# Side-chain changes in a minibinder against ferredoxin

The target is a ferredoxin from Lactobacillales.

Target sequence: MTLYAKVQQDACIACGLCQLAAPSLFSYDVNGIASYAPDHNTGSQPVADVAQVAFKLAYTRCPTHAIKRSNQPFPAPTPPRRPEL

Starting minibinder: SLSEREIRRLLRKRAEFQLAILIAEARGEPYGISAAEMRRYLRALRAAGLTEAMQEIREAALRRDPSLSDEEKRRLVMRIVERVAERAIAQQ

The two are predicted to dock like this:
Amino acid sequence: MTLYAKVQQDACIACGLCQLAAPSLFSYDVNGIASYAPDHNTGSQPVADVAQVAFKLAYTRCPTHAIKRSNQPFPAPTPPRRPEL
Amino acid sequence: SLSEREIRRLLRKRAEFQLAILIAEARGEPYGISAAEMRRYLRALRAAGLTEAMQEIREAALRRDPSLSDEEKRRLVMRIVERVAERAIAQQ
């Protein structure tokens, strides 16, 4: 079964449990917010078979369920809107 | 700007949440902490310019040391909280 992954970053609480569960699968910005590292958090690459056990542990343990999974690639990100001033 | 008391309260509370999450995960137990409450503290820390202090606390809490009991780890992390809080207060 093909599996895709993405972090919903506005739900992330910067706790680092995914670092403990799957140390090679996530990267963190300066605020501690996680990204799924192999595809730069776009959700466009399948999770490698060898990574699926660690990914599923991180997915299950995420306290806010910010780590998302899908059988389909995630949609491309909407470009950022220019903030109104 | 935040008072010294409020800076310490934010950093202590974030550390307490971090440790509780780690203990619950290690025991396979449900987390008793609301996501909304955690996000509120993260936003407050960010708005106060305390994200570097939060990251130092997180790194200390995530460090595995099997020679430490849970209580010894908590005391270590709370000493780090006080040190980074003093540093943050001094920078105001």
């Amino acid at each position: 079964m093909t599996l895709y992954a993405k972090v919903q970053q506005d739900a992330c609480i910067a706790c680092g449990l995914c670092q403990l569960a799957a140390p090679s699968l996530f990267s963190y910005d300066v605020n501690g917010i996680a990204s799924y590292a192999p595809d730069h958090n776009t959700g466009s690459q399948p999770v490698a078979d060898v990574a699926q056990v660690a990914f599923k542990l991180a997915y299950t343990r995420c306290p806010t369920h910010a780590i998302k999974r899908s059988n389909q690639p995630f949609p491309a990100p909407t470009p950022p809107r220019r903030p109104e001033l | 700007s935040l008072s010294e008391r409020e800076i310490r309260r934010l950093l202590r509370k974030r550390a307490e949440f971090q440790l509780a999450i780690l203990i619950a995960e290690a025991r396979g137990e449900p987390y008793g902490i609301s996501a909304a409450e955690m996000r509120r503290y993260l936003r407050a820390l960010r708005a106060a310019g305390l994200t570097e202090a939060m990251q130092e606390i997180r790194e200390a809490a995530l460090r595995r040391d099997p020679s430490l009991s849970d209580e010894e780890k908590r005391r270590l992390v709370m000493r780090i909280v006080e040190r980074v809080a003093e540093r943050a207060i001094a920078q105001q």

All structures and outcomes here are computed predictions, not laboratory measurements.

## Y31P/R64L

The first candidate makes two loop changes, Y31P/R64L, and predicted affinity stays about level. Binder Pro31 rests against target Pro63 as tyrosine did, so this contact seems not to need an aromatic ring. Binder Arg64 only grazes target Leu20, and leucine finds no lasting partner. The starting design remains the template, the best design so far, on which each candidate is built.

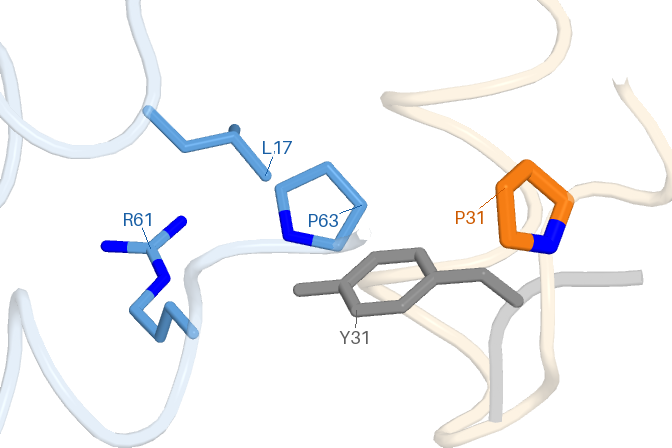
Y31P near target Leu17, Arg61 and Pro63, with the old side chain gray, the new one orange and target residues blue. Throughout, dashed lines are the polar contacts of just the one model drawn; the description keeps to bonds found in a majority of the models.

## R39F/R46A

With R39F/R46A in helix 2, predicted affinity falls. Binder Arg39 hydrogen-bonds to the backbone of target Asp10 and Cys12; phenylalanine lies along target Asp10 through Ile13, but its ring cannot donate those bonds. Binder Ala46 scarcely reaches target Asn31, against which arginine packed. Either loss could be responsible, and neither change is kept.

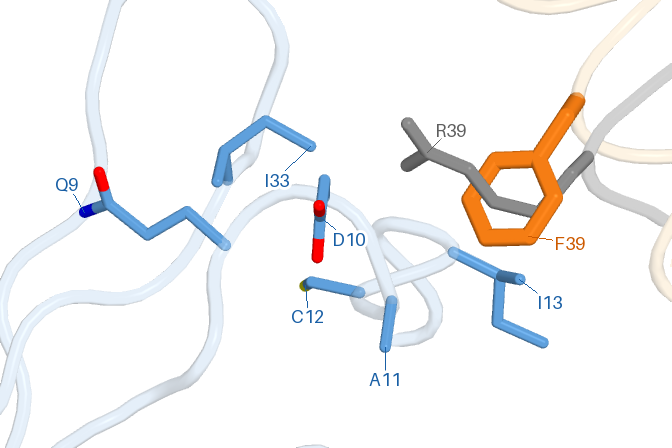
R39F beside target Gln9 through Ile13, and Ile33.

## I21L/T51S

The candidate carrying I21L/T51S is predicted to bind more tightly. In binder helix 1, Ile21 contacts target Ile13, Cys15 and Leu17, whereas leucine contacts Cys15 and Pro63. In helix 3, Thr51 only brushes target Val30 and Asn31, while serine packs against Asn31 and hydrogen-bonds to it. Binder Arg39 stops packing against target Asp10. The new bond is a plausible source of the gain, though the changes are not separated. Both enter the template.

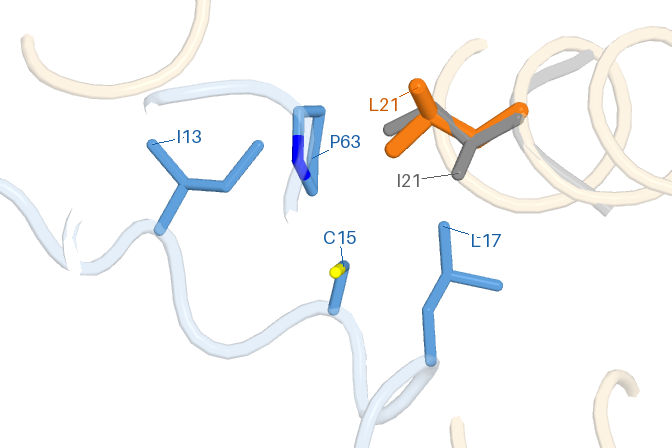
I21L among target Ile13, Cys15, Leu17 and Pro63.

## S51P

S51P alone lowers predicted affinity. Proline sits against target Val30 and gives up serine's packing and hydrogen bond with Asn31, while binder Arg58 loses contact with target Tyr28. Proline has no hydroxyl and restricts the backbone, so the result suggests that the link to Asn31 is useful. Ser51 stays.

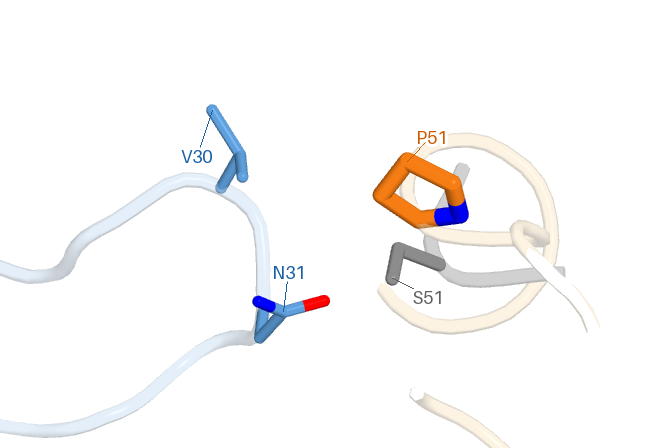
S51P next to target Val30 and Asn31.

## M38I/R64L

Predicted affinity is essentially unchanged by M38I/R64L. In binder helix 2, isoleucine covers target Ile13 as methionine did, and Leu64 again has no stable contact. Binder Leu21 gains packing against Ile13, while Arg14 loses its bond to that residue's backbone and Ala35 leaves target Thr64. These shifts may offset one another, and the template stands.

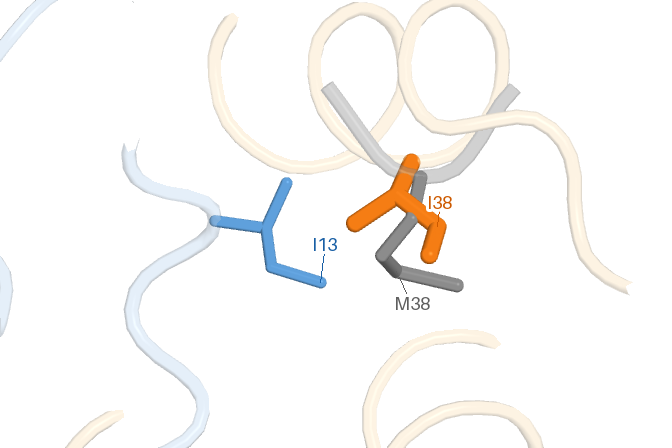
M38I against target Ile13.

## L22Y/R39H

L22Y/R39H also leaves predicted affinity about where it was. In binder helix 1, Tyr22 reaches target Leu20 in place of Leu17. Binder His39 keeps the template arginine's packing against target Ala11 and Ile13 and adds a bond to the Ala11 backbone, while Ala35 loses target Thr64. A hydrogen-bonding ring appears acceptable beside this backbone, but the pair is not adopted.

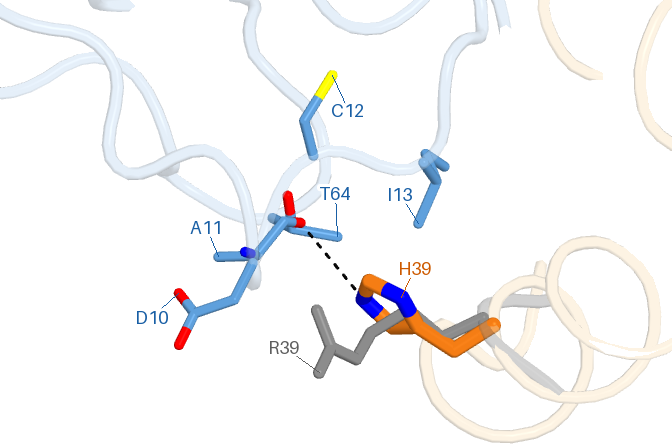
R39H with target Asp10 through Ile13, and Thr64.

## L21Q/R58Q

Predicted affinity falls sharply with L21Q/R58Q. The binder can no longer be placed reliably, so only the old contacts can be read. Binder Leu21 packs against target Cys15 and Pro63. Arg58, in binder helix 3, bonds to target Gln19 and the backbone of Ala14 and Gly32, and lies against Cys15 and Tyr28. Glutamine is more polar than leucine and shorter than arginine, so either change could disrupt the fit. Both are discarded.

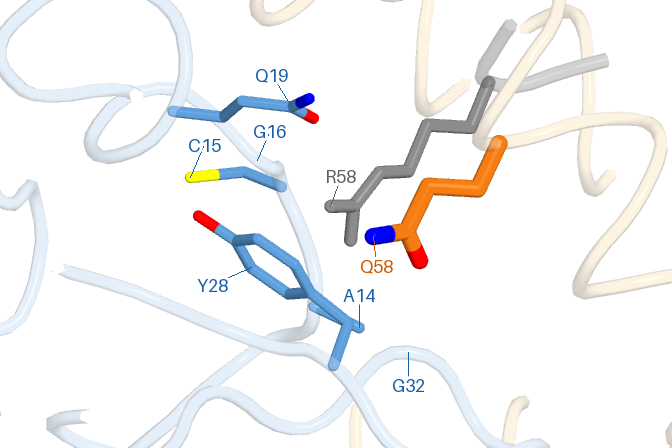
R58Q with target Ala14, Cys15, Gly16, Gln19, Tyr28 and Gly32.

## E29L

The loop change E29L makes no appreciable difference to predicted affinity. Neither glutamate nor leucine holds a contact with the target, which probably explains why the charge is dispensable. The template retains Glu29.

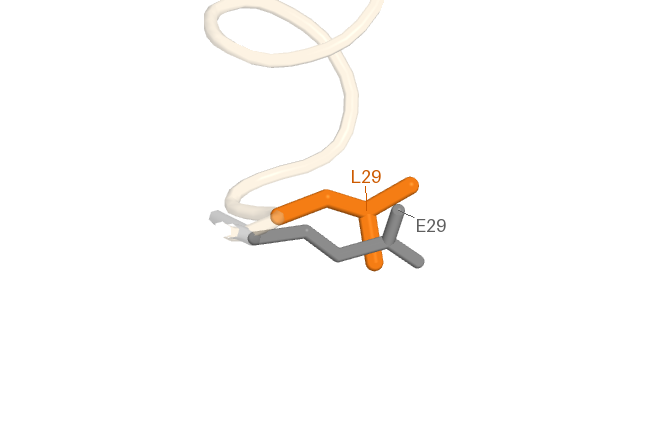
E29L, with no target residue near enough to draw.

## Q18Y/L42I

With Q18Y/L42I, the binder is predicted to bind more weakly. In helix 1, Tyr18 still packs against target Cys15 but lacks glutamine's bond to its backbone. In helix 2, Ile42 keeps leucine's contacts with target Ile13 and Ala14. Binder Phe17 and Leu21 pick up target Cys15 and Leu17 respectively, and Tyr31 leaves target Pro63. The missing bond is a likely cost, although isoleucine's branching may also matter. The pair is dropped.

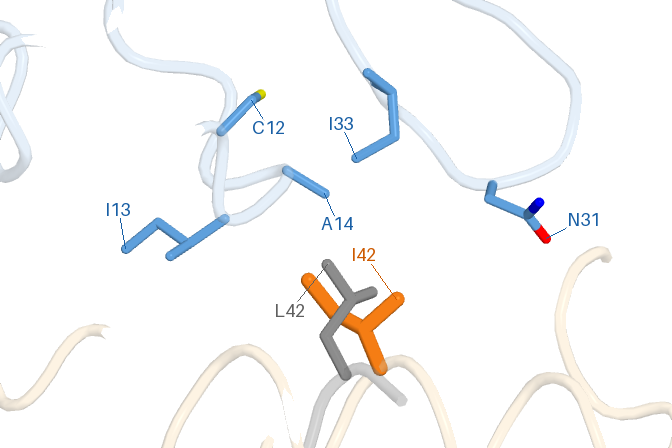
L42I near target Cys12, Ile13, Ala14, Asn31 and Ile33.

## V77A

Predicted affinity holds steady after V77A. This position in binder helix 4 has no persistent target contact with either side chain, so trimming it seems to take nothing from the interface. The template keeps valine.

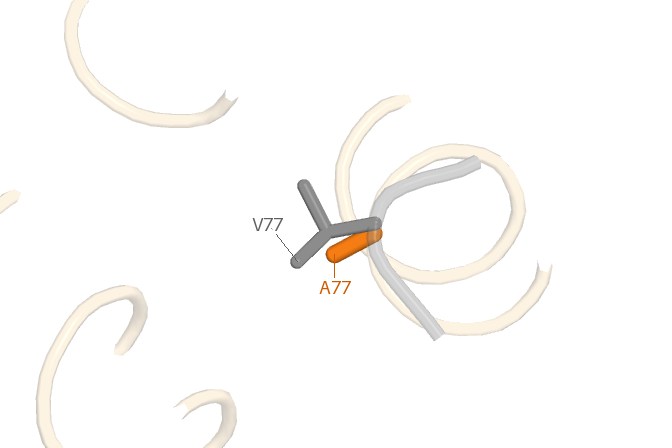
V77A, with no target residue within drawing range.

## L22M/L62F

Combining L22M/L62F makes predicted affinity fall. Binder Met22 shifts from target Leu17 to Leu20. In helix 3, Phe62 keeps leucine's contacts with target Gly16 and Leu20 and adds Gln19, while binder Arg58 trades target Tyr28 for Gly16. Both new side chains meet at Leu20 and may crowd it, but the contacts give no clear cause. Neither is retained.

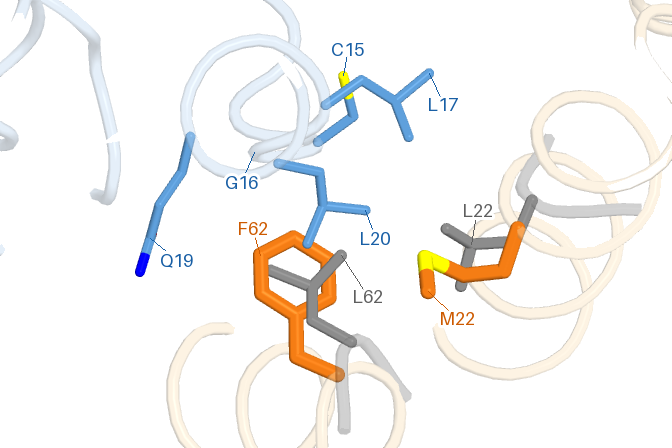
L62F and L22M around target Cys15, Gly16, Leu17, Gln19 and Leu20.

## R14M/F17Y

The helix 1 pair R14M/F17Y is predicted to bind about as well as the template. Methionine loses the bonds from binder Arg14 to the backbone of target Ile13 and Ala14, and position 17 has no steady contact before or after. Binder Met54 also loses target Asn31, and Arg58 loses target Tyr28 and its bond to Gly32. The contacts do not explain why this costs so little. The template is unchanged.

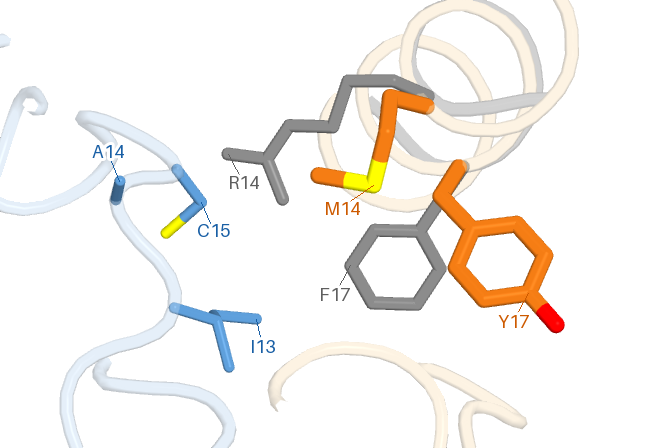
R14M and F17Y near target Ile13, Ala14 and Cys15.

## F17M/L21M

Predicted affinity drops with F17M/L21M. Binder position 17 still has no stable partner, while Met21 keeps target Cys15 but exchanges Pro63 for Ile13. Binder Arg39 gains packing against target Asp10 and a bond to the Cys12 backbone, and Arg64 reaches target Leu20, evidently without compensating. Branched leucine may fit better than flexible methionine, though an effect of Met17 cannot be excluded. Both changes are set aside.

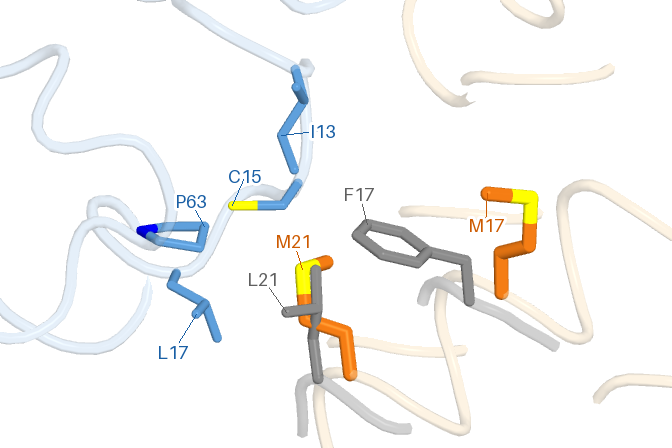
L21M and F17M with target Ile13, Cys15, Leu17 and Pro63.

## Q55N/L62E

Q55N/L62E, in helix 3, brings a large fall in predicted affinity. Binder Asn55 bonds to the backbone of target Val30, where glutamine only skimmed the surface. Glu62, however, loses leucine's packing against target Gly16 and Leu20, and binder Arg58 loses target Gln19, Tyr28 and Gly32. A carboxylate is costly to bury against a nonpolar patch, which makes Glu62 the likelier cause. The candidate is rejected.

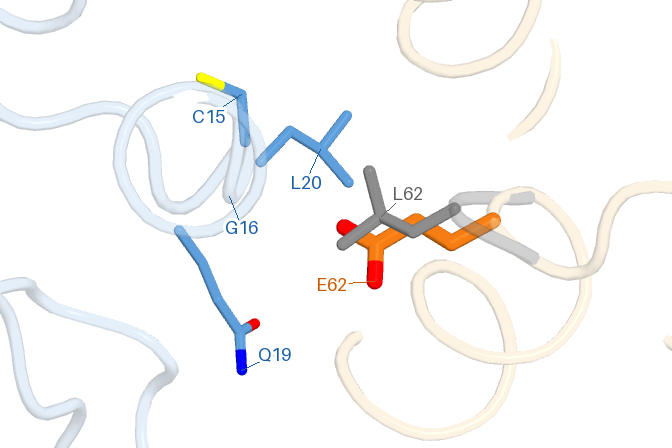
L62E beside target Cys15, Gly16, Gln19 and Leu20.

## L22M/R46Y

Little happens to predicted affinity with L22M/R46Y. Binder Met22 again moves from target Leu17 to Leu20, and Tyr46 keeps the packing against target Asn31 while adding a bond to its backbone. Neither is carried forward. Because Met22 is tolerated here, the fall with L22M/L62F more probably involves Phe62.

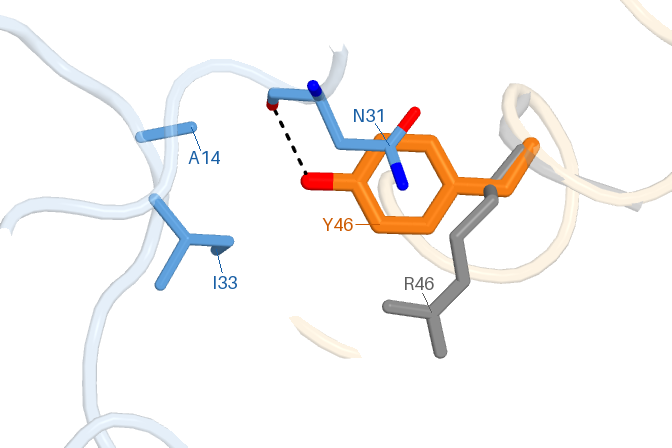
R46Y near target Ala14, Asn31 and Ile33.

## Y31F/R58Q

The Y31F/R58Q candidate is predicted to bind far more weakly. Binder Phe31 keeps target Pro63 and adds Leu17. Gln58 merely brushes target Ala14, Cys15 and Gly16, making none of arginine's hydrogen bonds. Both candidates containing R58Q fall steeply, which suggests that this site needs arginine's reach and multiple donors, although the change is never made alone. The template keeps both original residues.

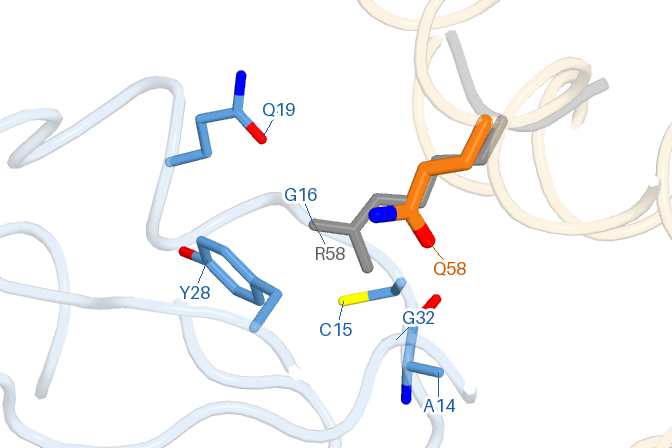
R58Q among target Ala14, Cys15, Gly16, Gln19, Tyr28 and Gly32.

## R46D/Q55L

Predicted affinity rises with R46D/Q55L. Binder Asp46 packs against target Asn31 as arginine did, and Leu55, like glutamine, only skims target Asp29 through Gly32, so the direct contacts do not explain the gain. Elsewhere, binder Arg39 gains packing against target Asp10 and a bond to the Cys12 backbone, while Arg58 gains target Gly16 but loses Gln19 and Tyr28. The binder may be settling differently. Both changes join the template.

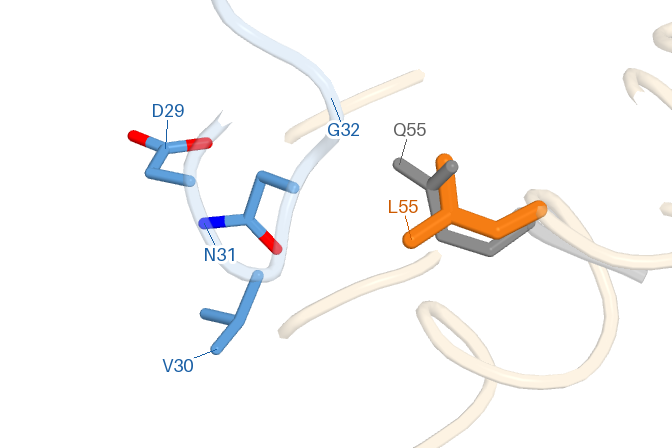
Q55L alongside target Asp29, Val30, Asn31 and Gly32.

## E25D

After E25D in helix 1, the binder is predicted to bind more tightly. Aspartate preserves glutamate's packing against target Leu17 and its salt bridge with target Arg61, but no longer packs against that arginine. With one fewer rotatable bond, it may hold the same charge pair at a lower cost in flexibility. The change is kept.

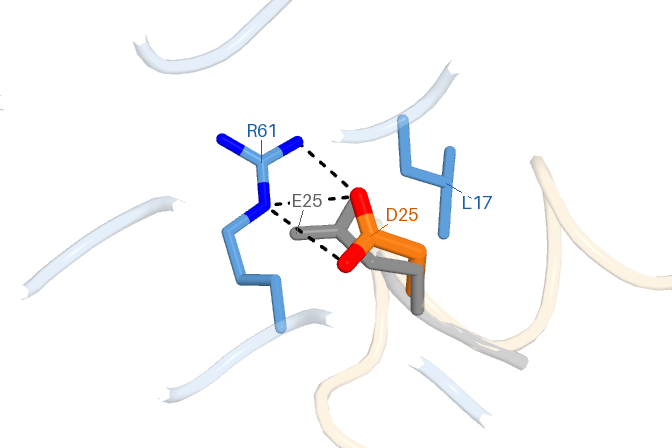
E25D with target Leu17 and Arg61.

## I21L/E25D/R46D/T51S/Q55L

The best design overall carries I21L/E25D/R46D/T51S/Q55L. It is predicted to bind far more tightly than the starting design, with a confidently modelled interface.

Final minibinder: SLSEREIRRLLRKRAEFQLALLIADARGEPYGISAAEMRRYLRALDAAGLSEAMLEIREAALRRDPSLSDEEKRRLVMRIVERVAERAIAQQ

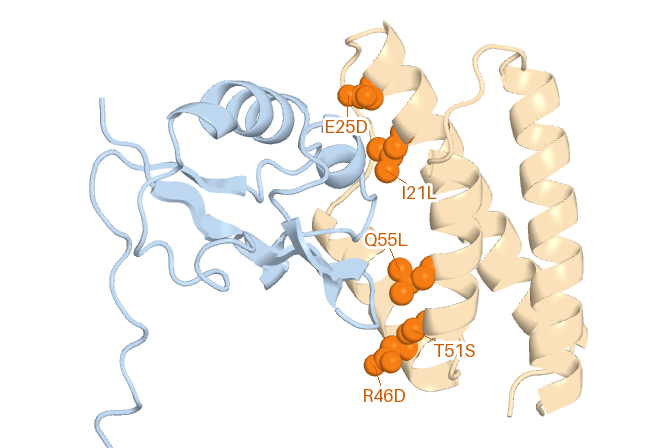
The final complex, with the target pale blue, the binder pale orange and side chains that differ from the start as orange spheres.

The predictions favor a binder that offers hydrogen bonds to the target backbone around Cys12 to Cys15. Binder Arg58 appears central, bonding to target Ala14 and Gly32. Binder Gln18 bonds to target Cys15, and Arg39 to target Gln9, Asp10 and Cys12, although histidine is tolerated at 39. The bonds from binder Arg14 seem more dispensable.

Around these, the predictions favor aliphatic side chains: binder Leu21 against target Cys15 and Pro63, Leu62 against Gly16 and Leu20, and Met38 and Leu42 against Ile13. A short acid at binder position 25 suits target Arg61. Binder Ser51 supplies a hydroxyl for target Asn31, accompanied by Asp46 and Leu55, which are favored as a pair and finally rest against target Asn31 and Val30 respectively.

The predictions disfavor proline at binder position 51. On the less certain evidence of paired changes, they also argue against glutamine at 58, an acid or bulky ring at 62, glutamine or methionine at 21, and aromatic replacements that sacrifice the backbone bonds at 18 or 39.